The target is a Hedgehog/Intein (Hint) domain-containing protein from Roseobacteraceae.

Target sequence: MYCFAAGTMIATDNGEVAVETLRTGDSVRTSDGAVTAVKWIGRQTMVPMFAGTRCQPVRIRAGALGHGLPHSDLTVTADHGMVFYPSSGETVEEATQDGLVINASALVNGGAIDWLPMAELPDRFTVYHIETAAHDVILANGAAAETFIDYAGRRQFDNYAEYIALYGDDRVVAENPLPRISAARLVPPAIRQRIEGHSGIRQAI

Starting nanobody, numbered sequentially along the chain: QLQLVESGGGLVQAGGSMRLSCAASRNVQFLEVGWHRQAPGKQRELVAKIFYSSIEYADSVKGRFTISRDNTKNTVYLQMNSLKVEDTAVYYCAADNIVFFKTYWGQGTQVTVSS

Here is the predicted structure of the unmutated complex.
């Protein structure tokens, strides 16, 4: 499940908007500066008492990804892919030149990127899923994050009936051929240095 | 393509004030926008930049210059007070997509500070 917590600010063609206010047909801005349309916003209410640690999201503190990003604390589901591009002076494999997807759980470092403690979770909270026509990279609190891919089904979302009313059947959204990392030990050294350079040094503004 | 157009430059006496504007052809809220300057025979240098709530100034202009922006007008401003002859330069607006690592530049506006 690739979801954002409520209050996450999504870049659009006209400023940032909270993810829970996005609707089908709205325009969102991709990481390269282009614009694409929302096909569907999935929503799921999580109840920690029933889901346990399986619902536990990852919190990425402001600035924890380098370059002042995210611009505010970002809370995402554990499997949500954050996207990294090589910056000037970084040595990277050629396969990652067009972007590298790293699961939020693989970025956990026990400091500025960590599991949101179960005790801090409300009795229930809603997470939001953004689908575009393709597997795109959008800006969530200014940080690059992936959109929906064709997998695990839309049926788990509270509003799946809305999707079927719009489209009649499940659409196929093929995964972009970007490399994906789901384990912390596989995170490239350049990316690890970028995120570790902010751990324990300063609190975000 | 994002277009940046500077305005507000010209001739001003030392100790005076001047306000530069950088009008963008589309929303630059998500970009790092800043002012650079290049005096004759010198390298282009950062003057000020703004990215979300983060603002930076070159040491040579701290306390005299103020960067701000109006996202409703897609415009970034540089208020320059207590101007010195040393501030004479061509001032350029730049916008950086620091997620994707792409930079856009304006054509520049001349600021001349006379004694």
């Amino acid at each position: 499940m690739y979801c954002f917590a409520a209050g996450t600010m999504i870049a659009t063609d006209n400023g940032e908007v909270a993810v829970e206010t996005l609707r089908t047909g709205d325009s969102v801005r991709t990481s390269d500066g282009a614009v694409t349309a929302v096909k569907w916003i999935g929503r799921q209410t999580m109840v920690p008492m029933f889901a346990g640690t399986r619902c536990q999201p990852v919190r990425i503190r402001a600035g924890a990804l380098g370059h002042g990003l995210p611009h505010s604390d970002l809370t995402v589901t554990a499997d949500h892919g954050m996207v990294f591009y090589p910056s000037s002076g970084e040595t990277v494999e050629e396969a990652t030149q067009d972007g590298l997807v790293i699961n939020a759980s693989a970025l956990v470092n026990g400091g500025a990127i960590d599991w949101l403690p179960m005790a801090e979770l409300p009795d229930r909270f809603t997470v939001y899923h953004i689908e575009t026509a393709a597997h795109d990279v959008i800006l969530a609190n200014g940080a690059a994050a992936e959109t929906f891919i064709d997998y695990a089904g839309r049926r788990q979302f509270d509003n799946y009936a809305e999707y079927i009313a719009l489209y009649g059947d499940d659409r196929v959204v093929a995964e972009n051929p970007l490399p994906r990392i789901s384990a912390a030990r596989l995170v490239p050294p350049a990316i690890r240095q970028r995120i570790e350079g902010h751990s324990g040094i300063r609190q975000a503004i | 393509q994002l277009q940046l157009v500077e305005s507000g430059g010209g001739l001003v006496q030392a100790g005076g004030s001047m306000r530069l504007s950088c009008a963008a052809s589309r929303n630059v809220q998500f970009l790092e926008v800043g002012w650079h300057r290049q005096a004759p025979g010198k390298q282009r240098e950062l003057v000020a930049k703004i990215f979300y709530s983060s603002i930076e100034y070159a040491d040579s202009v701290k306390g005299r210059f103020t960067i701000s922006r109006d996202n409703t007008k897609n415009t970034v401003y540089l208020q320059m007070n207590s101007l010195k002859v040393e501030d004479t330069a061509v001032y350029y607006c730049a916008a950086d997509n620091i997620v994707f690592f792409k930079t856009y530049w304006g054509q520049g506006t001349q600021v001349t500070v006379s004694s």

All structures and binding outcomes here are computer predictions, and none was measured.

The first step made the substitution Y52Q in the binder's CDR2 loop, where the tyrosine had rested against the target's H71. Y52Q was predicted to weaken binding to the target greatly. The variant could not be placed on the target with confidence, so its contacts were unknown. Glutamine is polar but has no ring, and the loss of a broad, flat surface beside the histidine may have been the cause. The starting design remained the running best.

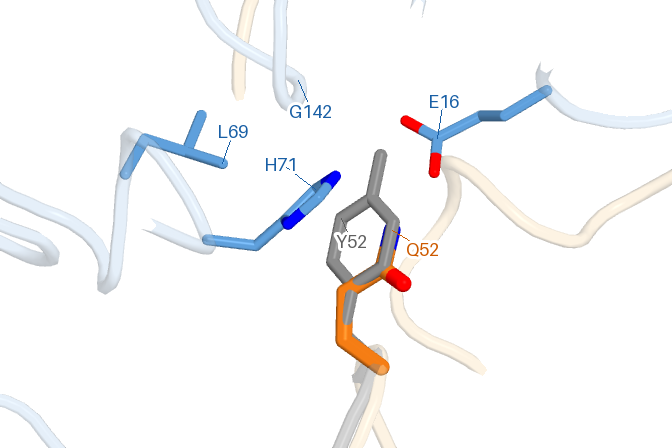
Y52Q laid onto the earlier design's pose, with the old side chain in gray, the new one in orange, and target residues E16, L69, H71 and G142 in blue. Only one of the repeated predictions is pictured each time, with dashes for its possible hydrogen bonds; the discussion ignores those that don't recur across predictions.

The next step combined Y52L with V99Y in CDR3, where the valine had touched the target's Y85 and L139. It seemed that the pair left predicted affinity far lower. No reliable pose emerged. Leucine may have been a poor substitute for the ring at 52, or tyrosine too bulky at 99, but the two effects could not be separated. Neither substitution was kept.

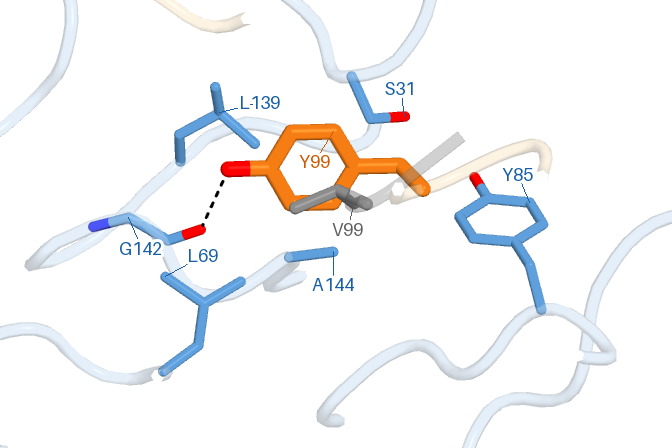
V99Y with target residues S31, L69, Y85, L139, G142 and A144.

F51M replaced the CDR2 phenylalanine that lay against L69, in a loop of the target. As a result of F51M, computed affinity decreased sharply, and the substitution was dropped. The binding geometry became uncertain. Methionine is hydrophobic too, but slimmer and more flexible, which suggested that hydrophobic character alone was not enough here.

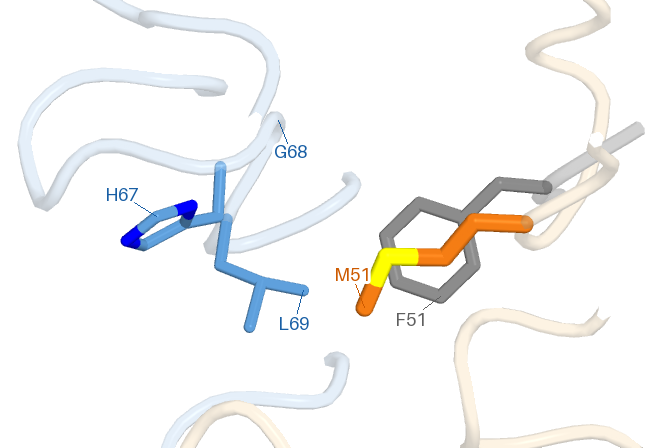
F51M beside target residues H67, G68 and L69.

Y52F removed only the hydroxyl from the tyrosine next to the target's H71. The model suggested that Y52F left affinity much lower than before, so the tyrosine stayed. There was again no dependable pose to inspect. Because the ring survived, the hydroxyl itself appeared to matter, although the starting contacts showed no hydrogen bond to explain why.

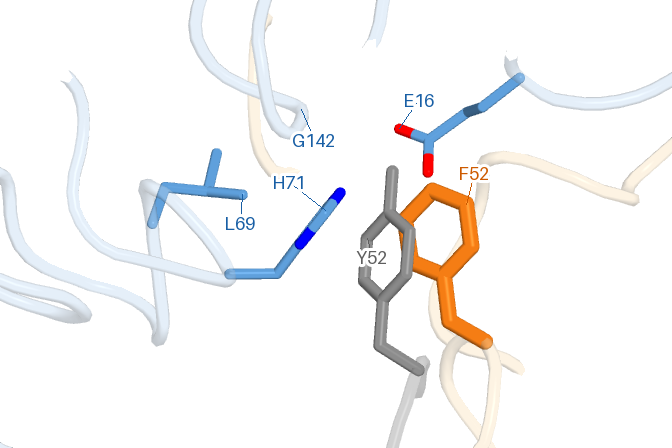
Y52F with target residues E16, L69, H71 and G142.

F101L changed a CDR3 residue whose ring had touched the target's H67 and the loop stretch Y85, P86 and S87. The prediction for F101L was a probable impairment of binding, and it was set aside. The leucine's contacts could not be assigned with confidence. A smaller side chain would plausibly have had trouble spanning both target loops.

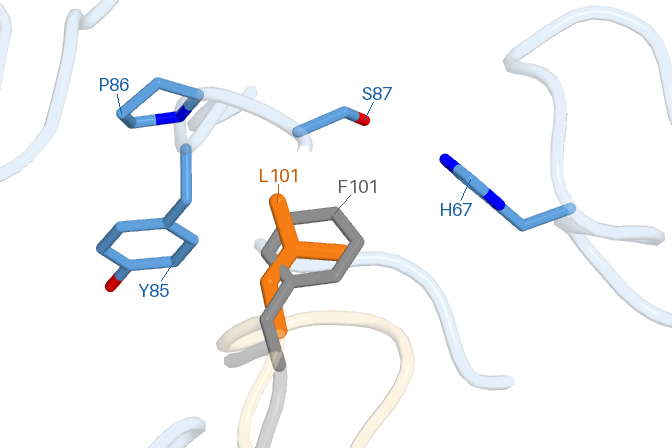
F101L among target residues H67, Y85, P86 and S87.

F51I put a branched aliphatic side chain in place of the ring that met the target's L69. The predicted affinity of the F51I variant, set against the running best, came out far behind. It also lacked a trustworthy pose. Taken with the methionine result, this pointed to a need for phenylalanine's size or flat shape, and F51 was retained.

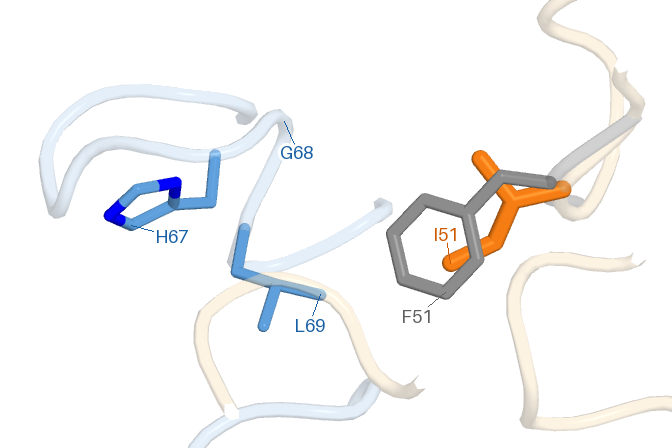
F51I laid onto the earlier design's pose, near target residues H67, G68 and L69.

I98V shortened by one carbon a CDR3 side chain that sat against the target's H67 and L69. In the model, I98V greatly strengthened binding to the target. Valine touched the same residues, while the binder's neighboring V99 lost its contact with target L139. These contacts did not explain so large a gain, though the smaller side chain may have let the loop settle with less strain. The I98V variant became the running best.

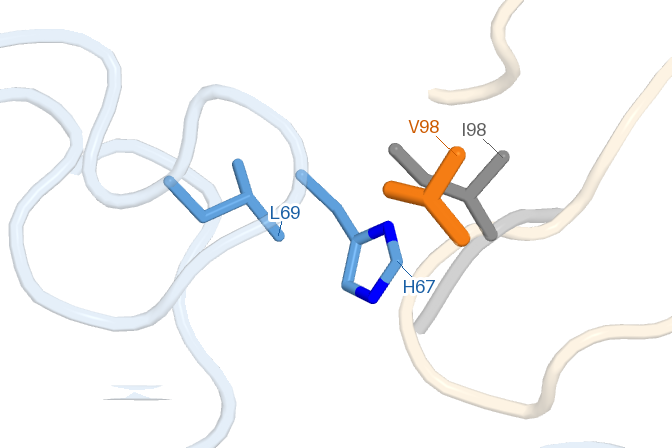
I98V with target residues H67 and L69.

The following step paired F30Y in CDR1 with D96T in CDR3. The binder's F30 had lain against the target's A11, G15, E16 and R29, whereas D96 had made no lasting contact. Together, the substitutions appeared to leave predicted affinity higher. Y30 kept the old contacts, reached target T12 and L139, and formed hydrogen bonds to the backbone of T12 and G15. T96 still had no steady partner on the target, and the binder's F101 lost touch with target Y85.

A tyrosine can preserve phenylalanine's packing while its hydroxyl satisfies exposed backbone groups in a loop, which made Y30 an attractive explanation. However, D96T removed a negative charge and could have influenced the shape of CDR3, so neither substitution could take the credit alone. Both were carried forward.

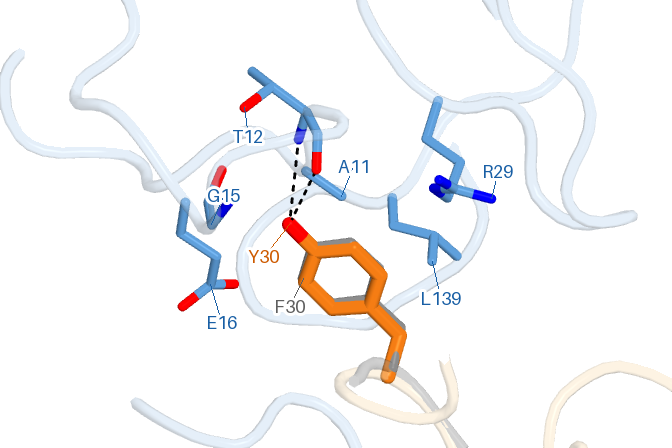
F30Y with target residues A11, T12, G15, E16, R29 and L139.

N97Q lengthened a CDR3 side chain that had formed a hydrogen bond to the backbone of the target's S31. With N97Q, modelled affinity held about level. Glutamine only grazed target S31 and D32, and the hydrogen bond was gone. That bond therefore seemed dispensable, at least while an amide remained at this position. The running best kept N97.

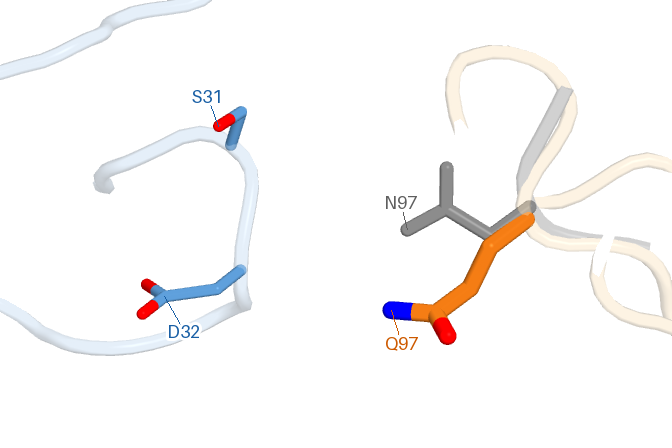
N97Q beside target residues S31 and D32.

Y52F was then combined with N97D. In the running best, the binder's Y52 touched the target's E16, H71 and G142, and N97 had its bond to S31. The model indicated that the pair left affinity far lower than before, and both were discarded. F52 retained E16 and H71 but lost G142, D97 only brushed S31, and the binder's Y30 lost contact with target L139. The earlier Y52F result made the missing hydroxyl a suspect. A negative charge near the target's D32 might also have hurt, but N97D was not tested alone.

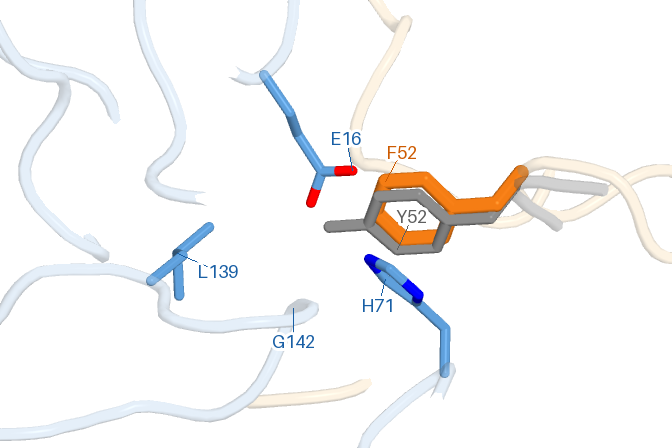
Y52F with target residues E16, H71, L139 and G142.

N97S exchanged the amide bonded to target S31 for a short side chain bearing a hydroxyl. For predicted binding, N97S amounted to a probable impairment, and it was not kept. Serine made no persistent contact with the target. It was perhaps too short to reach a surface that both asparagine and glutamine could touch.

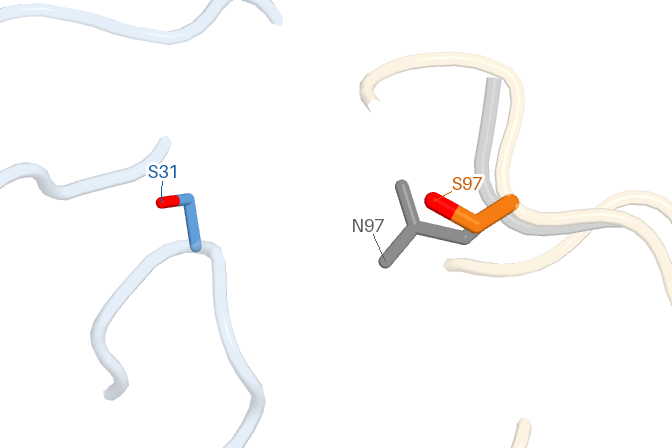
N97S with target residue S31.

F101L was tried again on the running best, in which the ring now met the target's H67, P86, S87 and the helix residue R194. Set against that design, the variant came out behind in computed affinity. Leucine kept H67 and S87 but gave up P86 and R194, and the binder's Y30 lost target L139. This supported the idea that the position needed a broad side chain, and F101 stayed.

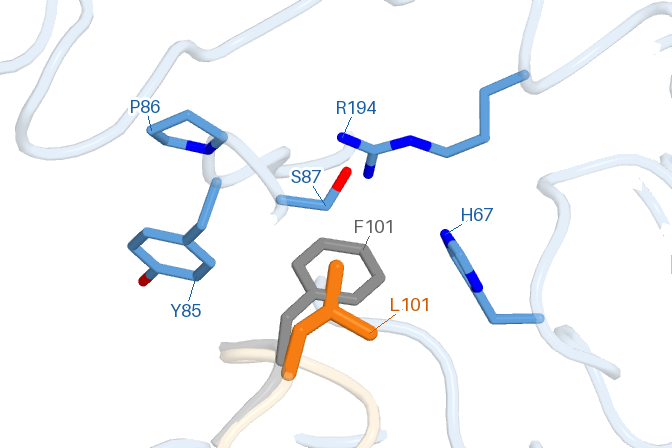
F101L among target residues H67, Y85, P86, S87 and R194.

F101N replaced the same ring, with the same target partners, by a small polar amide. F101N was predicted to weaken binding to the target, leaving the running best as it was. Asparagine touched only target S87. As with leucine, reduced coverage of this patch was the likely cost.

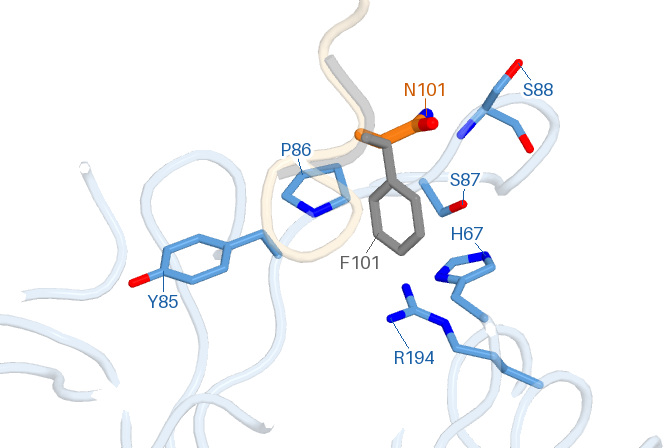
F101N among target residues H67, Y85, P86, S87, S88 and R194.

N97T placed threonine where asparagine had bonded to the target's S31 backbone. It seemed that N97T left expected affinity far lower, and it was dropped. No convincing bound arrangement was found. Threonine is short like serine, but it also branches close to the backbone, which may have disturbed the conformation of CDR3.

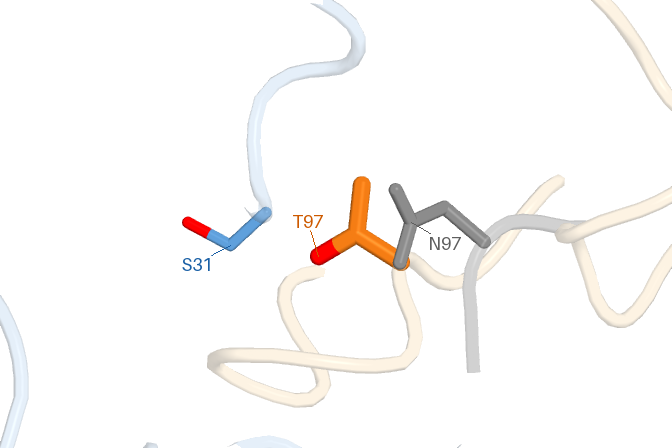
N97T with target residue S31.

F100L altered the CDR3 phenylalanine that had rested against the target's S31, D32 and Y85. As a result of F100L, predicted affinity increased. Leucine kept D32 and Y85 while letting go of S31. Elsewhere, the binder's F101 regained target Y85, and Y30 stopped packing against target E16. Less bulk at 100 may have made room for the neighboring ring to settle against Y85. The substitution was carried forward.

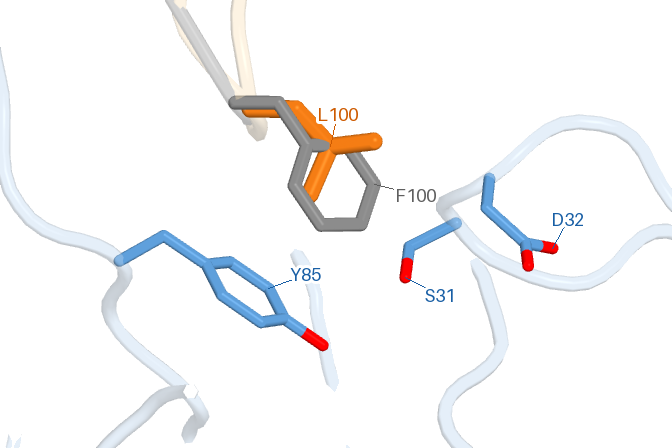
F100L with target residues S31, D32 and Y85.

The best design overall carried F30Y, D96T, I98V and F100L. It was predicted to bind far better than the starting design, and its interface was modelled with confidence.

Final sequence: QLQLVESGGGLVQAGGSMRLSCAASRNVQYLEVGWHRQAPGKQRELVAKIFYSSIEYADSVKGRFTISRDNTKNTVYLQMNSLKVEDTAVYYCAATNVVLFKTYWGQGTQVTVSS

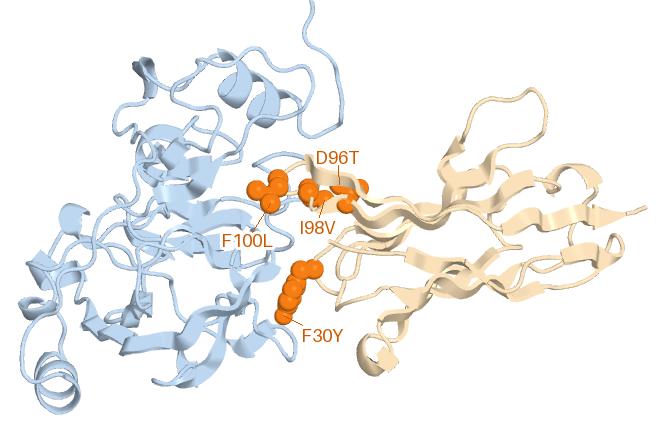
The whole final complex, with the target in pale blue, the binder in pale orange, and the side chains that differ from the start as orange spheres.

Against this target, the predictions favored aromatic side chains at binder positions 30, 51, 52 and 101. In CDR2, that meant phenylalanine at 51 against target L69, and tyrosine at 52, hydroxyl included, against E16, H71 and G142. In CDR3, phenylalanine at 101 bridged the target's H67, the Y85 to S87 loop and R194. In CDR1, tyrosine at 30 combined packing with hydrogen bonds to the target backbone at T12, G15 and E16, although its benefit was seen only together with D96T. The binder's Q29, which was never varied, added bonds to the backbone of target D13 and G15.

Along the middle of CDR3, the predictions favored more modest side chains: an amide at 97 near target S31, valine at 98 against H67 and L69, and leucine at 100 against D32 and Y85. Valine at 99 met target Y85 and A144, but was never changed alone. The changes to avoid were methionine or isoleucine at 51, loss of the ring or hydroxyl at 52, serine or threonine at 97, and smaller side chains at 101.